# Substitutions in a minibinder against a Caenorhabditis FLYWCH protein

The target was a FLYWCH-type domain-containing protein from Caenorhabditis, or possibly one domain of it.

Target sequence: MPKRVFKPIYAHEGFNLRTVQTLASGDELLHCTQRKTAVKCNALGRRAADGSISILKPHSGHSADDEVAMAKMARIEIKERAQSSGAAPKKILNEMKLKYGARPVTIAGSTSTLGRLISRQRDNKCRVADTVNEANFSKKKRSAKHKSNS

Starting minibinder: MSKKFEELKRLLKEMAKGMSKEEKAQVLDFIDIMYYMFKGSEGEEEEEEEALEELMEDMSPLVQRIAYALFRFRIKEKEDQMELKRIVRSA

Co-folded model of the target and the binder:
Amino acid sequence: MPKRVFKPIYAHEGFNLRTVQTLASGDELLHCTQRKTAVKCNALGRRAADGSISILKPHSGHSADDEVAMAKMARIEIKERAQSSGAAPKKILNEMKLKYGARPVTIAGSTSTLGRLISRQRDNKCRVADTVNEANFSKKKRSAKHKSNS
Amino acid sequence: MSKKFEELKRLLKEMAKGMSKEEKAQVLDFIDIMYYMFKGSEGEEEEEEEALEELMEDMSPLVQRIAYALFRFRIKEKEDQMELKRIVRSA
């Protein structure tokens, strides 16, 4: 059984929005990614086919922050680049710094954290199969085997 | 109450008979938008009305009448959303 389809996330005016439903028109309805966090933002957006986003319910409980919104996008693209190419982790991270800026990439994670993210995306057998604390599982020669622990 | 819902269903059934394919698609979208607008925490009335005005700009007078009725109903339950969409699709 095939691949899970993950809902897209977008950056808009210093916020991040996630698709929650595709409309009959093909437009997408979006929720703020902070809806289910302690912020409990109730923003609702609509994304048209040309990629434009309109806001139907405004964001609340948090302020716009372009660098944080771009950090989320950088992290997503790092995963995509990891899966679509064999480029060295350092090369991917340098390209992301050029595209999104050094600050958004730093917000997305430390170099070591992002390097592990890249490795994990490439190890499709990443079922991190270890019931022990994750902090100690950085050094297996083989792919992590445990889906829920990586 | 269910009385208001039954009246809305009857109205929608009658009016959908006169709708084009494009108009039906607009109503289906609008039902979904209303569900997501109202299923969570209450929003501010002025903001909801502003959003409604923007949504209705591209609608025919017929679709606008239905949109307003749907807006006033404040769809909050998934079951109501699904039933209203079934009515539009089957007309």

All structures and outcomes here were computed, and none was confirmed by experiment.

## Round 1: Y36N

The binder's Y36, on helix 2, lay against target V20, Q21, L29, H31 and L44 and hydrogen bonded to Q21. With Y36N, the modelled complex seemed more loosely bound, so the starting sequence remained the working design.

Asparagine touched L29 and L44 and hydrogen bonded to H31, but no longer reached V20 or Q21. A small amide probably could not cover this partly hydrophobic strand surface as the ring had.

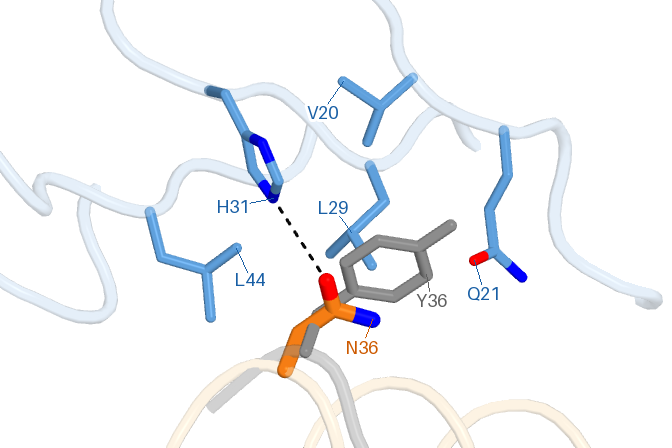
Y36N beside target V20, Q21, L29, H31 and L44, with the old side chain gray, the new one orange and target residues blue. Throughout, dashed lines are the polar contacts of just the one model drawn; the text counts only contacts that most of the models share.

## Round 2: D29F/M37Y

On binder helix 2, D29 hydrogen bonded to the target's A24–S25 loop and formed a salt bridge with R46, while M37 contacted target K57. With D29F/M37Y, the predicted association deteriorated sharply, and the pair was dropped.

The variant could not be placed reliably on the target. Phenylalanine cannot make aspartate's polar side-chain bonds, which suggests one cause, though tyrosine's bulk may also have mattered.

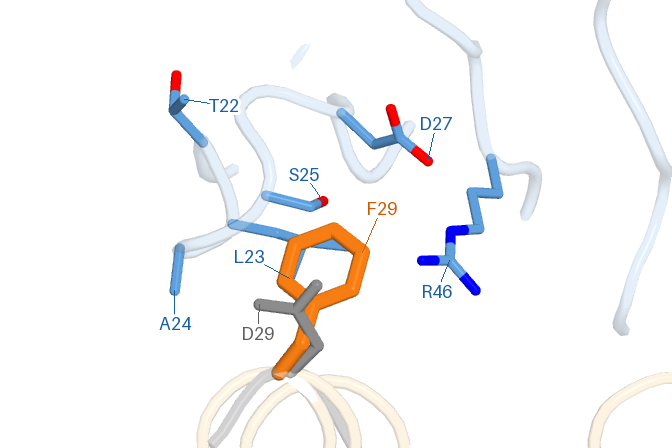
D29F overlaid on the earlier pose, near target L23, A24, S25 and R46.

## Round 3: M15N/S90N

Neither M15 on binder helix 1 nor S90 on helix 5 touched the target consistently. Next to the working design, M15N/S90N was predicted to bind about equally well, and it was not kept.

Both asparagines also stayed off the interface, which likely explains the tolerance.

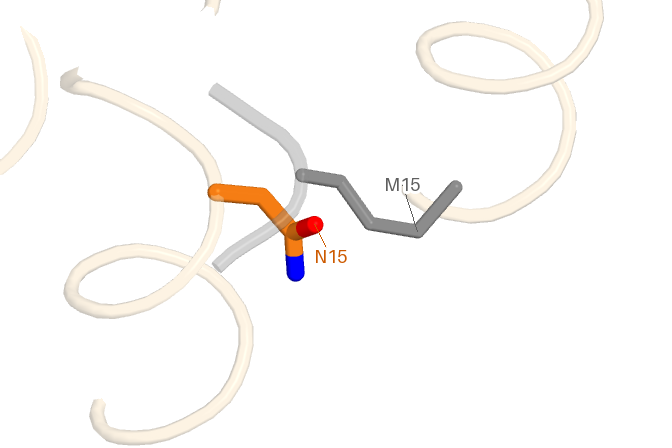
M15N, with no target residue close enough to draw.

## Round 4: E47R/K85R

E47 on binder helix 3 rested against target P58, and K85 on helix 5 grazed target Q21. Judged against the working design, the E47R/K85R variant's predicted hold was firmer, and both substitutions were carried forward.

R47 kept the P58 contact and added a hydrogen bond to the backbone of target I55, a natural partner for arginine's long, hydrogen-donating side chain. R85 made no lasting contact. Position 47 thus looked the likelier source, although this round could not separate the two.

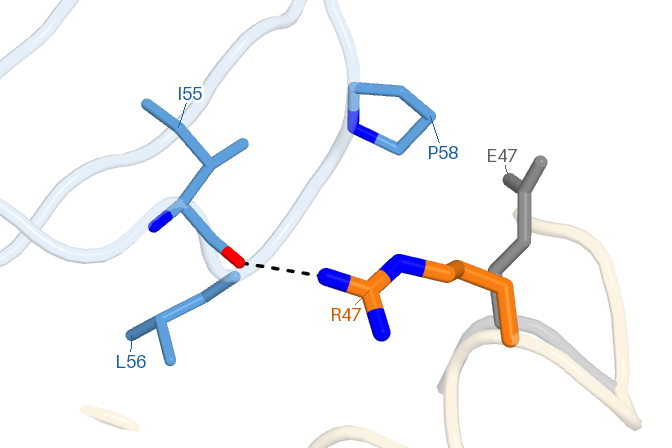
E47R near target I55, L56 and P58.

## Round 5: D32E/R47D

The binder's D32, on helix 2, touched target L23 and hydrogen bonded to Q21, while R47 contacted target I55 and P58. With D32E/R47D, the modelled complex seemed less tightly bound, and neither change was kept.

E32 reproduced the aspartate's contacts. D47 still touched P58 but lost the I55 bond, plausibly because a carboxylate cannot donate to a backbone carbonyl. An effect of E32 could not be excluded.

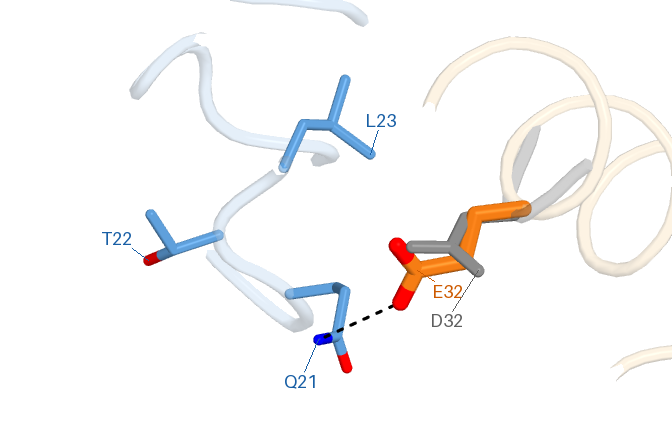
D32E near target Q21, T22 and L23.

## Round 6: L28Y/Y36R

L28 on binder helix 2 leaned on target A24, and Y36 covered the strand patch around target L29 and H31. With L28Y/Y36R, the computed association deteriorated greatly, leaving the working design unchanged.

The binder shifted to a different pose in which neither new residue held a stable contact. Replacing the central ring with a flexible, charged side chain may have removed an anchor, but L28Y could share the blame.

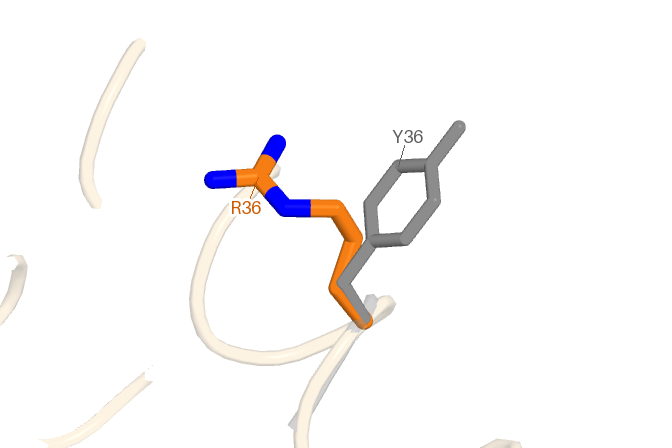
Y36R, with the old binder overlaid on the new pose and no target residue close enough to draw.

## Round 7: L28W/R47M

The binder's L28 touched target A24, and R47 bonded to the backbone of target I55. Next to the working design, L28W/R47M was predicted to bind worse, and it was set aside.

W28 still met A24, while M47 only brushed L56. Binder M37 gained contacts with target L44 and L56, but the D29 salt bridge to target R46 and the D32 hydrogen bond to target Q21 disappeared. Either substitution might have shifted the binder enough to trade polar bonds for less useful packing.

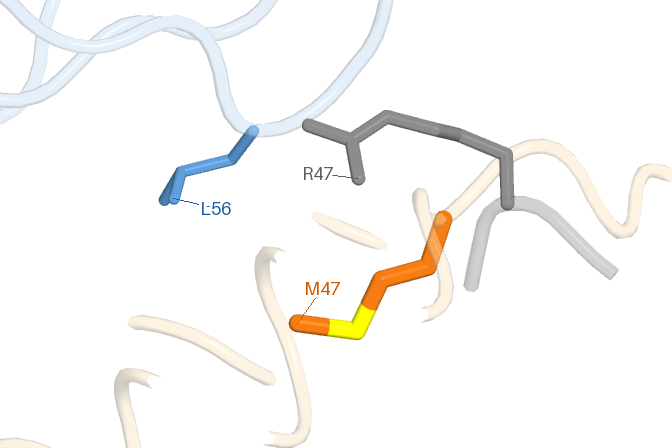
R47M near target L56, with the old binder overlaid on the new pose.

## Round 8: Y36L/M37L

The binder's Y36 spanned five target strand residues, and the backbone of its neighbor M37 hydrogen bonded to target K57. Judged against the working design, the Y36L/M37L variant's predicted hold was far looser, and it was discarded.

No dependable pose emerged. Hydrophobicity alone apparently did not suffice here: leucine lacks both tyrosine's flat ring and methionine's flexible reach.

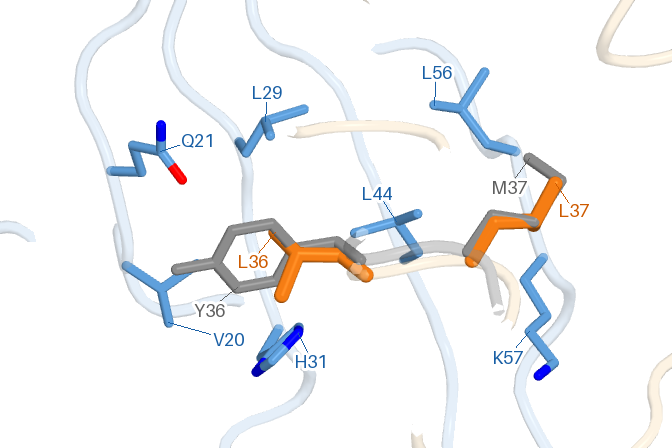
Y36L/M37L near target V20, Q21, L29, H31, L44, L56 and K57.

## Round 9: L52A

L52 on binder helix 3 had no consistent contact with the target. With L52A, the modelled complex seemed more tightly bound, and this variant became the working design.

Alanine made no contact either, but binder E44 and E48 both gained salt bridges to target K57. Meanwhile, binder I33 lost touch with target R46, and Y36 with target L44. The effect was presumably indirect, with the smaller side chain perhaps letting helix 3 settle so that the acids could reach the lysine.

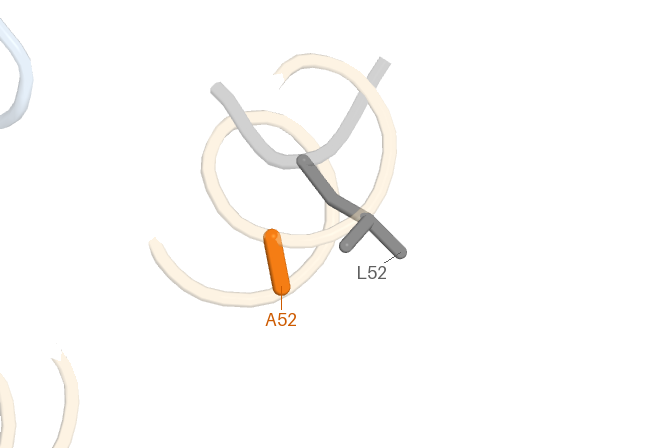
L52A, with no target residue close enough to draw.

## Round 10: M37S

The binder's M37 hydrogen bonded to target K57 through its backbone. With M37S, the predicted association deteriorated steeply, so methionine stayed.

Serine kept that bond, and binder K39 gained a backbone bond to target R35, but the E44 salt bridge to K57 was lost. These changes hardly explain so large a drop. Methionine's long nonpolar side chain may have filled space or supported the binder's shape in a way serine could not.

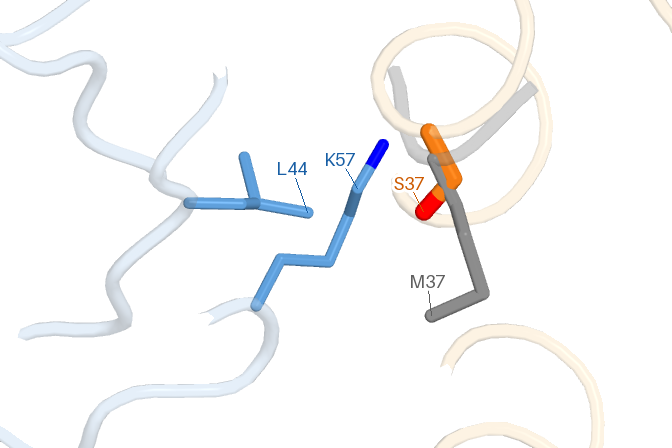
M37S near target L44 and K57.

## Round 11: A25I/E48D

A25 on binder helix 2 only skimmed target A24, and E48 on helix 3 formed a salt bridge with target K57. Next to the working design, A25I/E48D was predicted to bind better, and both substitutions were adopted.

I25 nestled against target A24 and S25, and D48 preserved the salt bridge. Binder Y36 and K39 gained backbone hydrogen bonds to target H31 and R35, respectively, while M37 traded its bond to K57 for packing. Isoleucine may have filled a gap beside the loop, but neither substitution was tried alone.

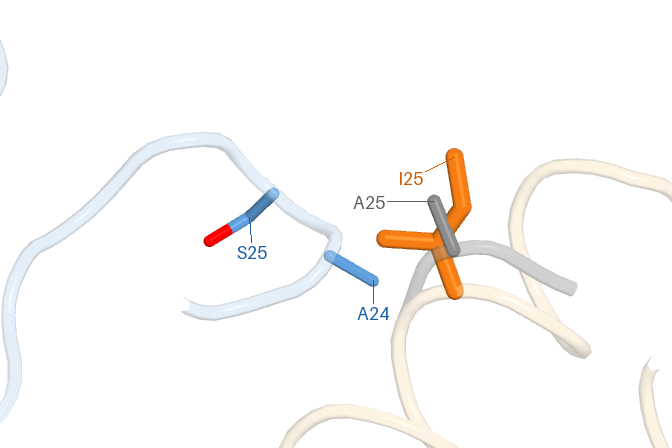
A25I near target A24 and S25.

## Round 12: S41Y/R47E

The binder's loop residue S41 lightly touched target R35, N42 and K57, and R47 by now only grazed target K57 and S60. Judged against the working design, the S41Y/R47E variant's predicted hold was looser, and it was not retained.

Y41 lay against target N42 and E47 against P58, while binder E44 lost its hydrogen bond to N42. Either the new ring or the charge reversal could have disturbed E44.

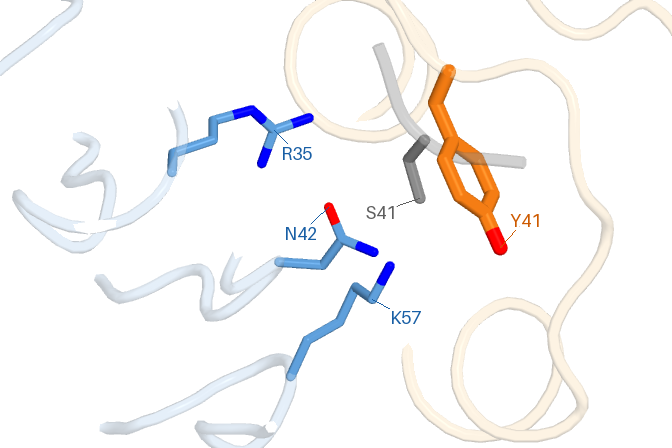
S41Y near target R35, N42 and K57.

## Round 13: D29T/G40N

The binder's D29 still bonded to target A24, S25 and R46, while G40, in a binder loop, brushed target R35 and N42. With D29T/G40N, the modelled complex seemed more loosely bound, and the pair was dropped.

T29 retained only the L23 contact and a bond to the S25 backbone, and N40 remained as peripheral as glycine. Losing the carboxylate's network was the likelier cause, though asparagine might also have constrained the loop.

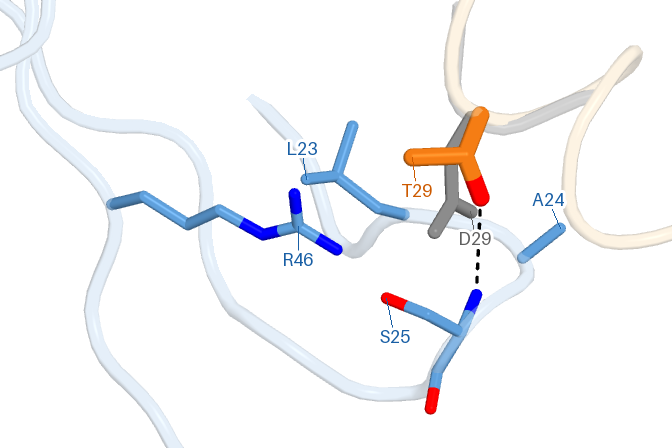
D29T near target L23, A24, S25 and R46.

## Round 14: R47E

The binder's R47, in light contact with target K57 and S60, was changed on its own. With R47E, the computed association deteriorated, and arginine stayed.

E47 touched target P58, but binder E44 lost its contacts with target N42 and its salt bridge to K57. Another acid near E44 and D48 may have unsettled that cluster. Arginine was evidently preferred even without its earlier I55 bond, which supported its role in round 4.

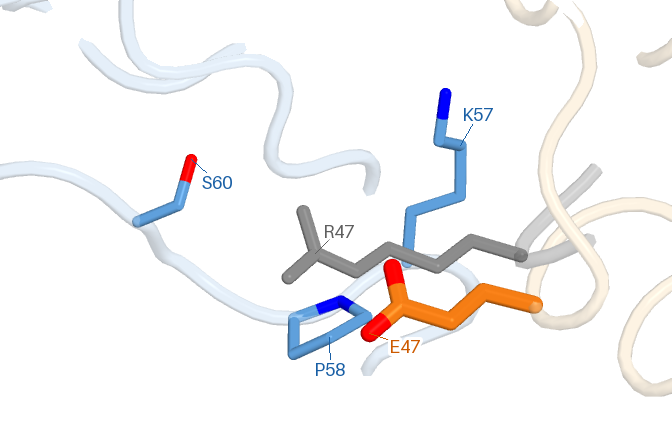
R47E near target K57, P58 and S60.

## Round 15: R85K

R85 on binder helix 5 made only glancing contact with target Q21. Next to the working design, R85K was predicted to bind about equally well, so R85 remained.

Lysine made no persistent contact. The two basic residues seemed interchangeable here, suggesting that K85R had contributed little in round 4.

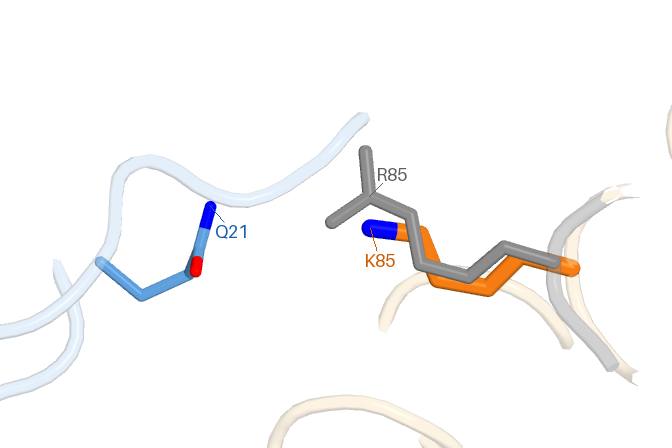
R85K near target Q21.

## Round 16: D29Q/L55Y

The binder's D29 linked the target's A24–S25 loop and R46, while L55 on binder helix 3 just reached target R46 and L56. Judged against the working design, the D29Q/L55Y variant's predicted hold was much looser, and it was discarded.

Its position on the target was too uncertain to assign contacts. Neutral glutamine cannot form the salt bridge, a plausible cause, although tyrosine could also have crowded the area near R46.

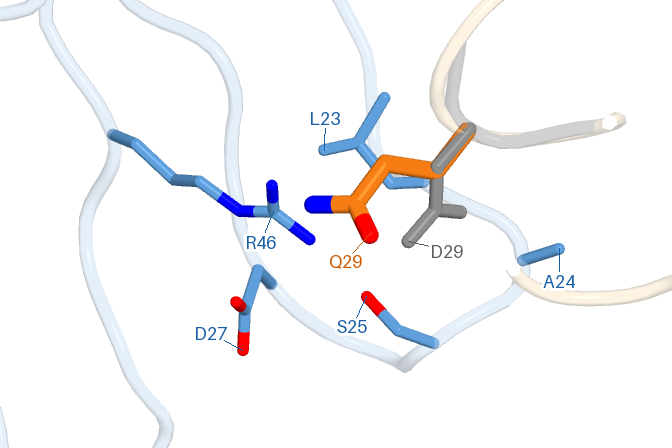
D29Q overlaid on the earlier pose, near target L23, A24, S25 and R46.

## The final design

The best design came from round 11 and carried A25I/E47R/E48D/L52A/K85R. It was predicted to bind far better than the starting minibinder, with a confidently modelled interface.

Final sequence: MSKKFEELKRLLKEMAKGMSKEEKIQVLDFIDIMYYMFKGSEGEEERDEEAAEELMEDMSPLVQRIAYALFRFRIKEKEDQMELRRIVRSA

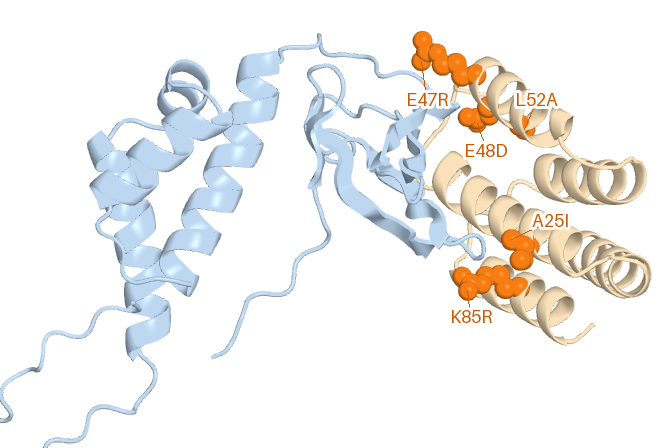
The final complex, with the target pale blue, the binder pale orange and side chains that differ from the start as orange spheres.

## What this target wants from a binder

The predictions favored a helix laid across the target's strands. On binder helix 2, they favored tyrosine at 36 over target V20, Q21, L29 and H31, and methionine at 37 against target L44 and K57. Aspartate at 29 tied the target's A24–S25 loop to R46, and every variant replacing it fared worse, though each carried a second substitution. Nonpolar I25, L28 and I33, together with D32, completed the binder's packing along target Q21, L23, A24, S25 and L29.

Beyond that helix, the favored design had acids at binder positions 44 and 48 facing target K57, arginine at 47 and a small alanine at 52. Binder positions 15, 85 and 90 tolerated the changes tried. The predictions argued against giving up the ring at 36, shrinking 37 to serine, removing the charge at 29 or placing an acid at 47.